The target is the cell division protein ZapA from Bacillota.

Target sequence: MAVKTDTEVIIGGKVFTLSGYESEEYLQKVASYLNNKISEYNDDENFKRLPLDSQAVLVQLNIADDYFKARKQIELLEEDIANRDKELYDLKHELIATQIKMENTERNLQKAQNGSHT

Starting minibinder sequence: SIFAQFENLPENSRAERIKRALRRLYERMKEAGELSPLEERILGIIAENAKAALRKHGLLDPGAQ

A model of the two together, with the target as the first chain:
């Protein structure tokens, strides 16, 4: 049975209690990502002068943008994996074909040796 | 569409920053193709938050939609 846990995290200088089935380690990692994103914006004085609701929206949009960038990178990596799997498949078939030829050559050599005896 | 609403916004600092971020997000969504129900729900919430923020500060025509 999954155990529900409470984890305290700090996001944007405020304490939140998160309740759920995720580990404390994971939730602290999420909080760290959010704090890094907020910190990037707080280094910009023009951002800090915006109303708080506009600040929140810009952070939300940037996080969503990061998500789709990562999703695109995953798609590209999955395509690379598929291409490499095809290369491995082709190489494995070439190896098997070569092994069969070697076995046939050995068998034919043995037949020729036995036939030359008789 | 969400782009039509934002195309009529003033070109100054606040609206343009939000508009540019939304347009970039839309382009990435287009490249992603089909979206999951969760992705659609989260993006819907973010889009409504962006429209609400712009509306509150007089940067959107409430009747334009």

All structures and binding outcomes here are computer predictions, not measurements.

## Mutant 1

Q: The starting design is the running best. What does L25->N, in the binder's second helix, do?

A: Predicted binding is weaker. L25 rests against target A64 and F68, and with asparagine there the binder has no reliable placement. A small polar amide is probably a poor substitute for leucine on this nonpolar surface.

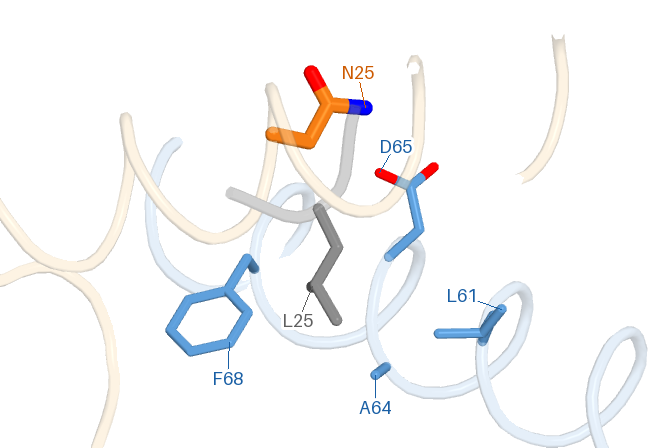
L25->N laid onto the earlier pose, with the old side chain gray, the new one orange, and target L61, A64, D65 and F68 blue. In every panel, a dashed line is a polar contact in that particular model; a bond that most other predictions lack is treated as absent in the text.

## Mutant 2

Q: How does L22->K/N49->R/A53->V, spanning binder helices 2 and 3, fare?

A: It brings a large predicted loss. In the running best, L22 lies against target L61, N49 hydrogen-bonds to target Q60, and A53 grazes target D53, S54 and V57. The mutant's position is uncertain. Lysine's charge may be unwelcome beside a leucine, or valine may crowd the site, but neither replacement is tested alone.

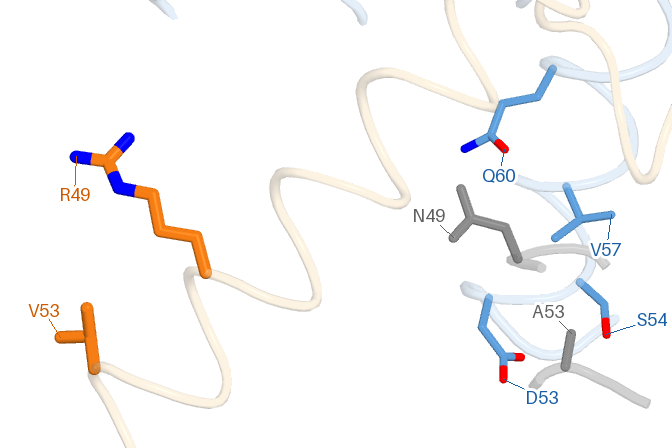
A53->V and N49->R overlaid on the earlier pose, near target D53, S54, V57 and Q60.

## Mutant 3

Q: What follows from R28->K/E34->R/L43->A, which alters helix 2, the following loop and helix 3?

A: The predicted effect is strongly negative, and no dependable complex emerges. Binder R28 normally forms a salt bridge with target D65 and, like binder L43, contacts target F68. Binder E34 has a backbone hydrogen bond to target R71. Trimming L43 to alanine plausibly uncovers part of the F68 ring, although the other replacements may contribute.

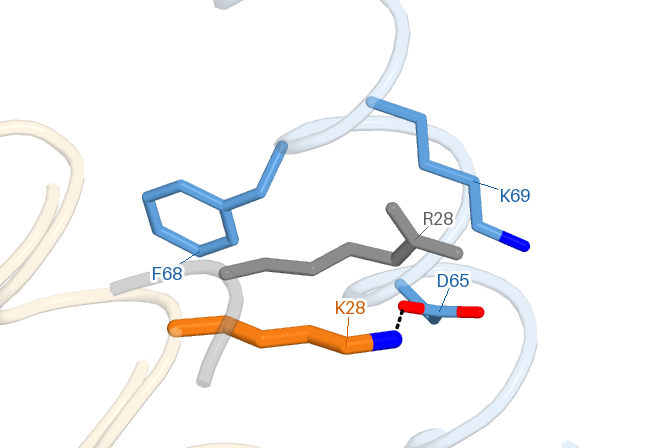
R28->K beside target D65, F68 and K69.

## Mutant 4

Q: What happens with M29->N alone, late in helix 2?

A: Predicted binding is much weaker. M29 is among the binder side chains surrounding target F68, and the mutant cannot be placed with confidence. Methionine's long, flexible chain can mould itself to an aromatic ring, whereas asparagine is likely too short and too polar.

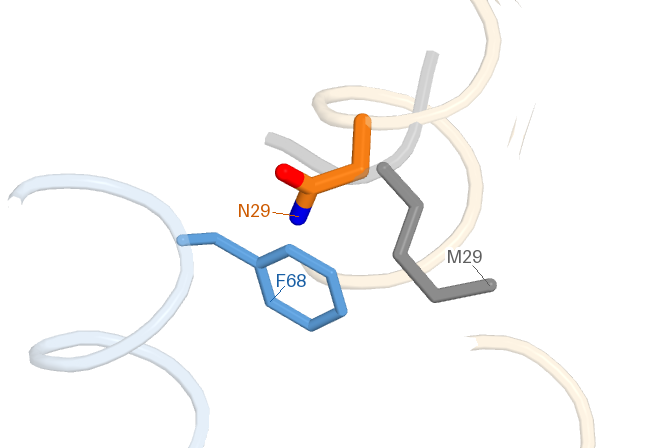
M29->N next to target F68.

## Mutant 5

Q: R17->A/L22->D/E39->K changes charges on helices 2 and 3. What is the result?

A: The result is a large predicted loss, with no trustworthy binding geometry. The replacements remove the salt bridges from binder R17 to target D44 and from binder E39 to target R71, and put an acid where L22 meets target L61. Lysine may also repel R71. Any of these could be responsible.

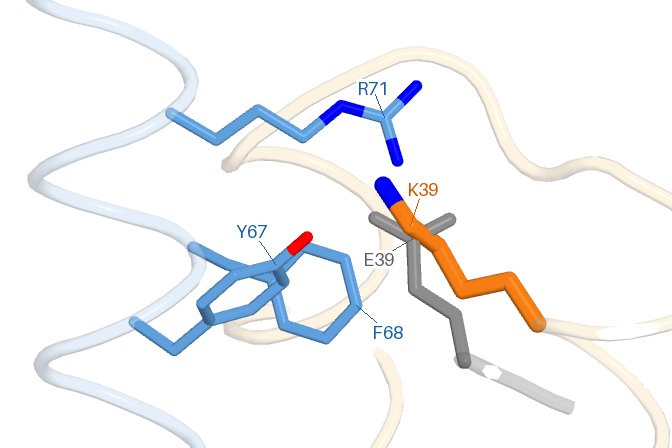
E39->K superimposed on the earlier pose, with target Y67, F68 and R71.

## Mutant 6

Q: What does N49->R, in helix 3, do by itself?

A: Predicted binding is essentially unchanged, and the running best keeps N49. Arginine hydrogen-bonds to target Q60 as asparagine does, so either polar side chain seems to serve. This suggests that the loss in mutant 2 involves L22->K, A53->V or both.

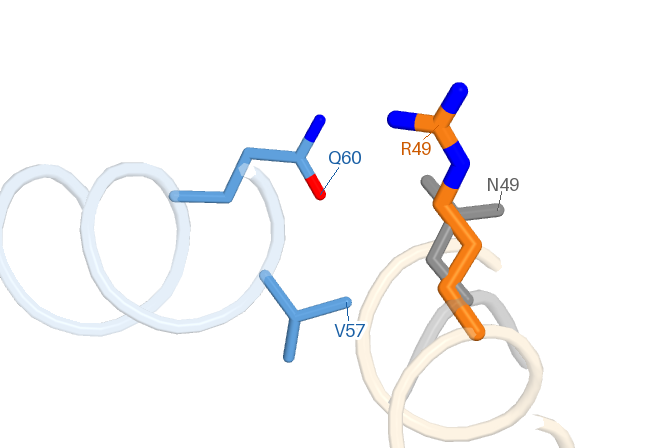
N49->R near target V57 and Q60.

## Mutant 7

Q: How does the design respond to E39->V, early in helix 3?

A: A large predicted loss follows. E39 leans on target Y67, hydrogen-bonds to it, and pairs with the charge of target R71. Valine's side chain can make neither polar interaction, and the modelled complex becomes unreliable. The glutamate appears to be an anchor, whose removal could also account for mutant 5.

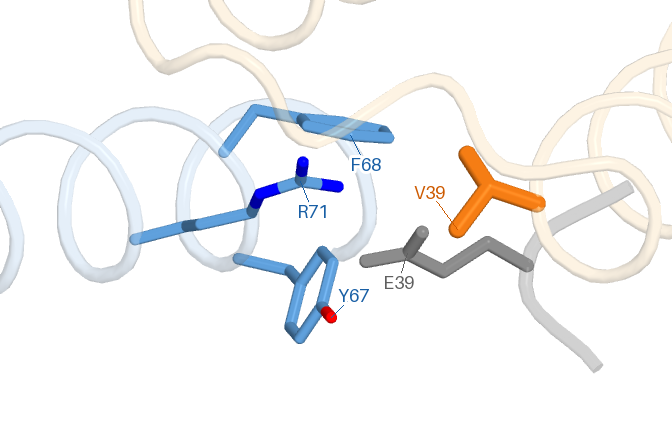
E39->V laid onto the earlier pose, beside target Y67, F68 and R71.

## Mutant 8

Q: What is the effect of R17->M, near the start of helix 2?

A: It gives a large predicted gain and becomes the running best. R17 forms a salt bridge with target D44 and touches target L58. Methionine gives up the bridge, keeps L58, and also settles against target Y41, N46 and F47. This largely aromatic and aliphatic patch seems to suit methionine better than arginine's bulky positive head. A salt bridge can be worth little when its partners must shed water to form it.

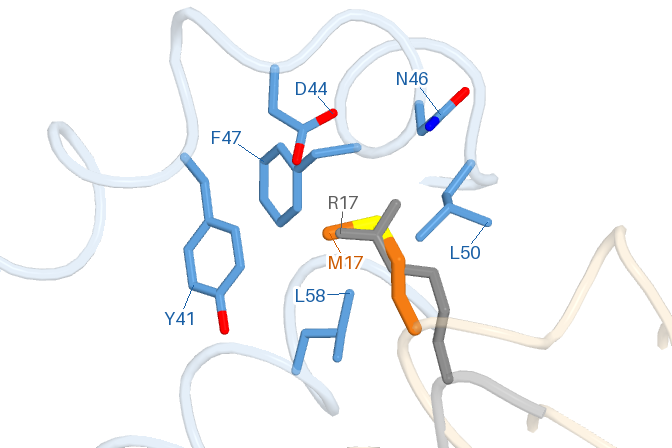
R17->M among target Y41, D44, N46, F47, L50 and L58.

## Mutant 9

Q: With M17 in place, what does R14->Y/R28->K/M29->K do in helix 2 and the loop before it?

A: Predicted binding becomes far weaker. Y14 lies against target L50 and P51, where R14 only brushes L50. However, K28 keeps the salt bridge to target D65 and the contact with F68 while losing packing against D65 and K69, and K29 hardly reaches F68. Binder M17 also loses target Y41, N46 and F47. Looser packing at both ends of the helix probably outweighs anything tyrosine adds.

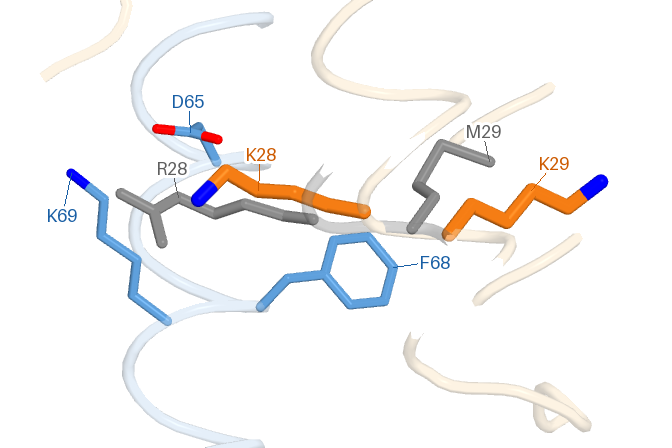
R28->K and M29->K facing target D65, F68 and K69.

## Mutant 10

Q: How does L25->M/L35->K/I46->L, across helix 2, the loop and helix 3, compare with the running best?

A: Its predicted effect is strongly negative. M25 retains target A64 and F68 and adds D65, and K35 still meets F68. But L46 holds target Q60 without isoleucine's contact to L61, and the unchanged binder M29 comes away from F68. The nonpolar cluster may be sensitive to side-chain shape or to the added charge, and these causes cannot be separated.

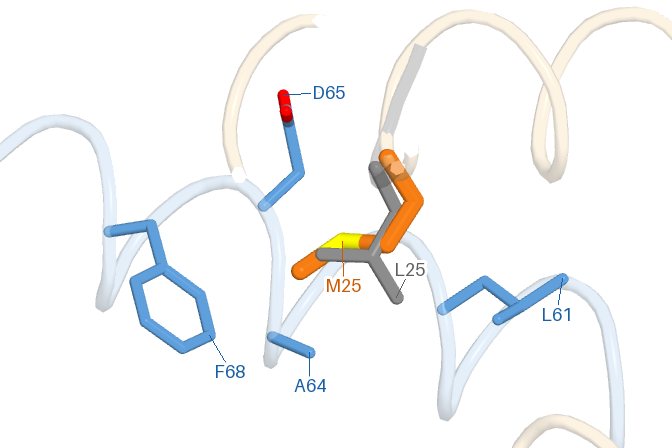
L25->M with target L61, A64, D65 and F68.

## Mutant 11

Q: What comes of L22->F/E34->D/L35->I, in helix 2 and the loop after it?

A: The predicted effect is neutral, so the running best stays. Each new residue keeps its predecessor's target partner: F22 meets L61, D34 has the backbone hydrogen bond to R71, and I35 meets F68. Binder R14, E39 and A50 pick up contacts with target P51, F68 and V57, respectively. Extra contacts evidently need not mean a predicted gain.

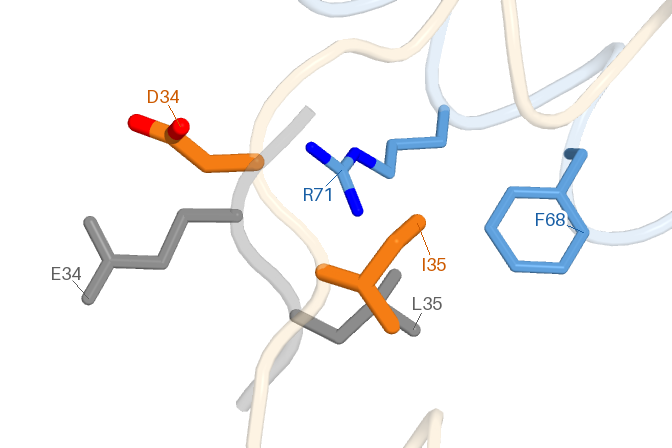
L35->I and E34->D beside target F68 and R71.

## Mutant 12

Q: What does R28->E/E34->D/E39->W do around the turn from helix 2 to helix 3?

A: It produces a large predicted loss and leaves the binder's placement unresolved. Glutamate at binder position 28 would face target D65 with a like charge in place of a salt bridge, and tryptophan cannot reproduce E39's pairing with target R71. These are likelier causes than E34->D, which is tolerated in mutant 11.

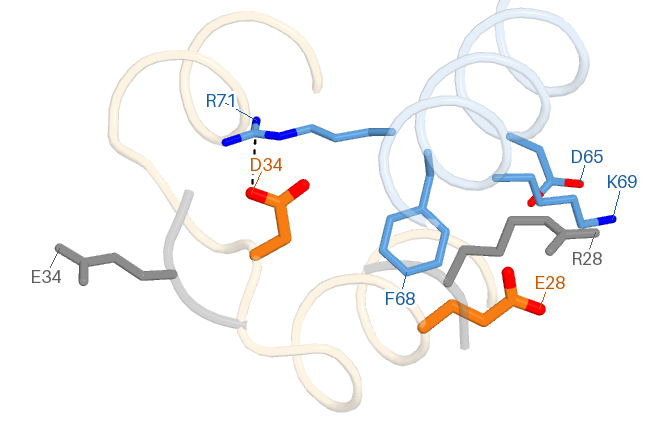
R28->E and E34->D with target D65, F68, K69 and R71.

## Mutant 13

Q: How does L25->D, midway along helix 2, fare?

A: Predicted binding is much weaker, with no convincing arrangement of the two chains. Aspartate would bring a charge against target A64 and F68, where removing its water is costly. Together with mutant 1, this suggests that binder position 25 needs a nonpolar side chain.

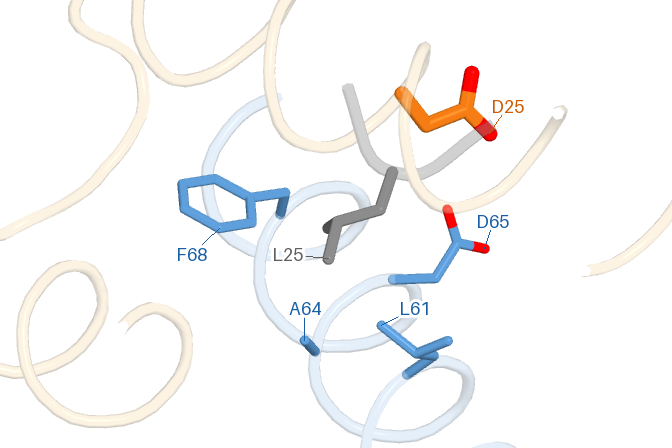
L25->D overlaid on the earlier pose, near target L61, A64, D65 and F68.

## Mutant 14

Q: What is the outcome of M17->E/L22->I/H57->Q, on helices 2 and 3?

A: Predicted binding stays about level, and nothing is carried forward. E17 keeps target L58, loses Y41, N46 and F47, and sits near the like charge of D44. I22 still meets target L61, while Q57 keeps target P51 and trades a hydrogen bond to D53 for one to S54. The contacts do not explain why this costs so little. The other replacements may compensate, or part of mutant 8's predicted gain may come simply from removing arginine.

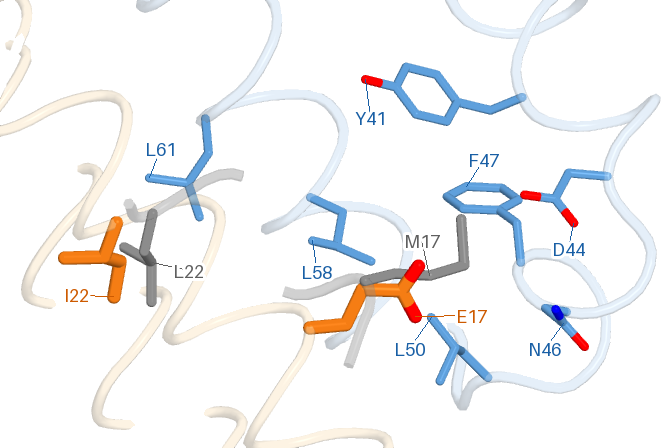
M17->E and L22->I among target Y41, D44, N46, F47, L58 and L61.

## Mutant 15

Q: What happens with I18->S/M29->W/A53->T, on the same two helices?

A: There is a large predicted loss, and the binding mode is uncertain. In the running best, I18 contacts target L58, M29 contacts target F68, and A53 sits against target D53. Serine removes nonpolar surface, while tryptophan and threonine add bulk where there may be little room. No single replacement can be blamed.

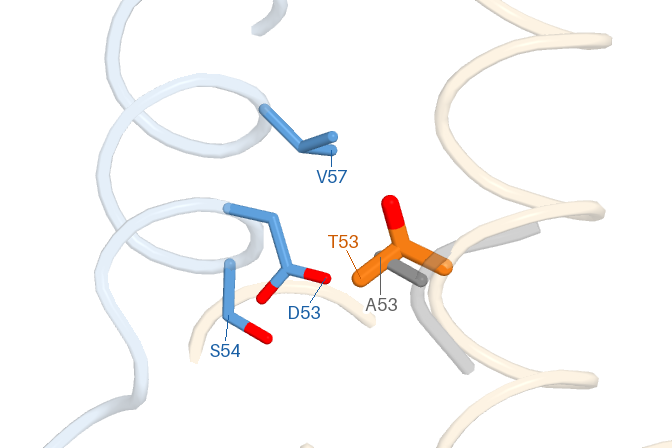
A53->T next to target D53, S54 and V57.

## Mutant 16

Q: How does A15->D/L22->I/K30->V, in helix 2 and the preceding loop, turn out?

A: Predicted binding is stronger, and all three replacements enter the running best. D15 just brushes target L50, whereas A15 has no consistent partner. I22 meets target L61 as leucine does, and neither K30 nor V30 steadily touches the target. The contacts offer little explanation, so an effect on the binder's own shape or charge is possible.

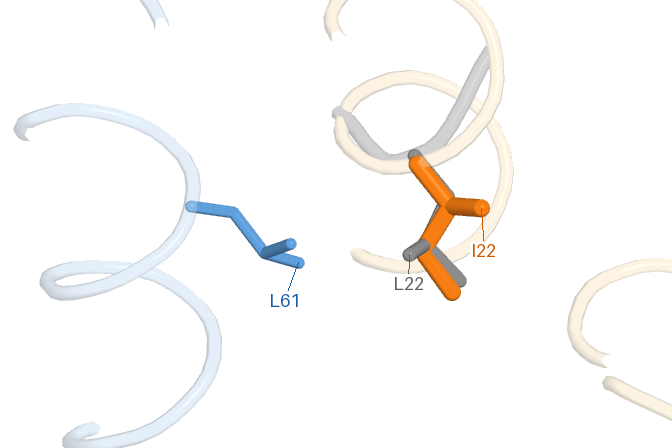
L22->I against target L61.

## Mutant 17

Q: E16->P/I22->L/E34->K alters helix 2 and the following loop, restoring leucine at position 22. What is its effect?

A: The predicted effect is positive, making this the running best. Binder position 16 has no lasting target contact before or after, L22 keeps target L61, and binder I18 gains target V57. K34 preserves the hydrogen bond to target R71, presumably because it runs through the backbone. Proline often suits a helix's first turn and may steady this one, but its contribution is not isolated.

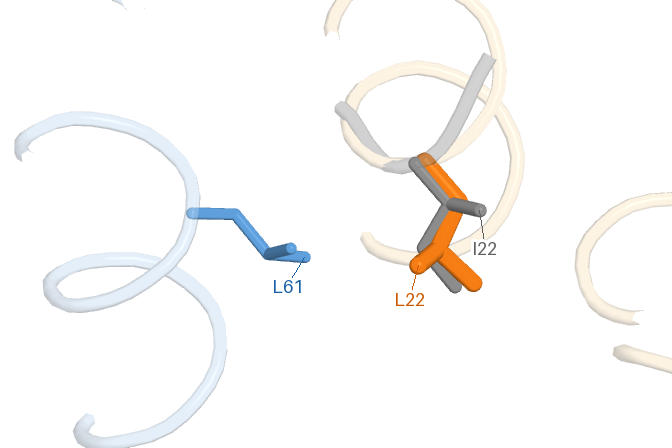
I22->L against target L61.

## Mutant 18

Q: What does M17->N/L22->M/R28->D, all within helix 2, do?

A: Predicted binding is far weaker, so the running best is retained. No reliable complex is found. Asparagine probably cannot match M17's reach across target Y41, N46, F47 and L58, and D28 would turn the salt bridge with target D65 into repulsion. M22 remains nonpolar opposite target L61 and seems the least likely cause.

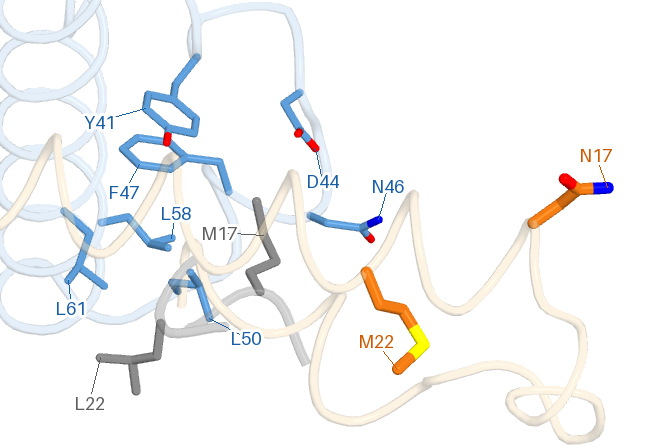
M17->N and L22->M laid onto the earlier pose, near target Y41, N46, F47, L58 and L61.

## The overall best

Mutant 17 is the overall best, with far stronger predicted binding than the start. It carries A15->D/E16->P/R17->M/K30->V/E34->K.

Final sequence: SIFAQFENLPENSRDPMIKRALRRLYERMVEAGKLSPLEERILGIIAENAKAALRKHGLLDPGAQ

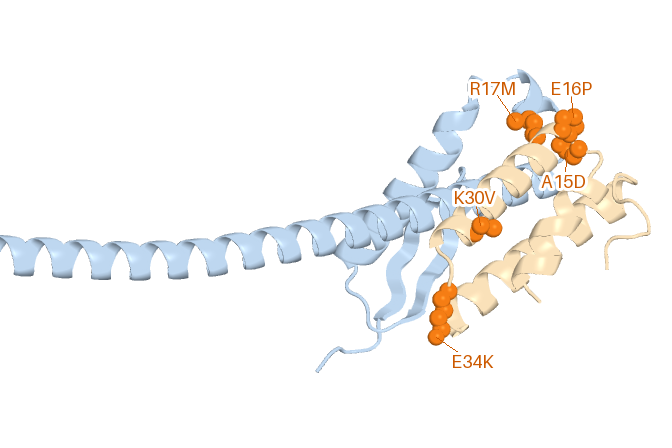
The final complex, with the target pale blue, the binder pale orange, and side chains that differ from the start as orange spheres.

Against ZapA, the predictions favor a continuous nonpolar face. Binder I18, A21, L22 and I46 cover the stretch around target V57, L58 and L61, while binder L25, M29, A32, L35 and L43 surround target F68. Position 22 accepts leucine, isoleucine or phenylalanine in the combinations tried. At position 17, methionine reaches target Y41 and F47 and is strongly favored over arginine, although glutamate is tolerated alongside other replacements.

The predictions also favor complementary charges along that face: binder E39 for target Y67 and R71, and binder R24 and R28 for target D65. The evidence is firmest for E39, since R28 changes only in combinations and R24 is never varied. Binder position 34 accepts either charge, and position 49 accepts asparagine or arginine.

For predicted binding, the clearest things to avoid are short polar side chains at binder positions 25 and 29 and the loss of glutamate at 39. Combined replacements also caution against a charge at 22 or 35, an acid at 28, and smaller side chains at 18 or 43.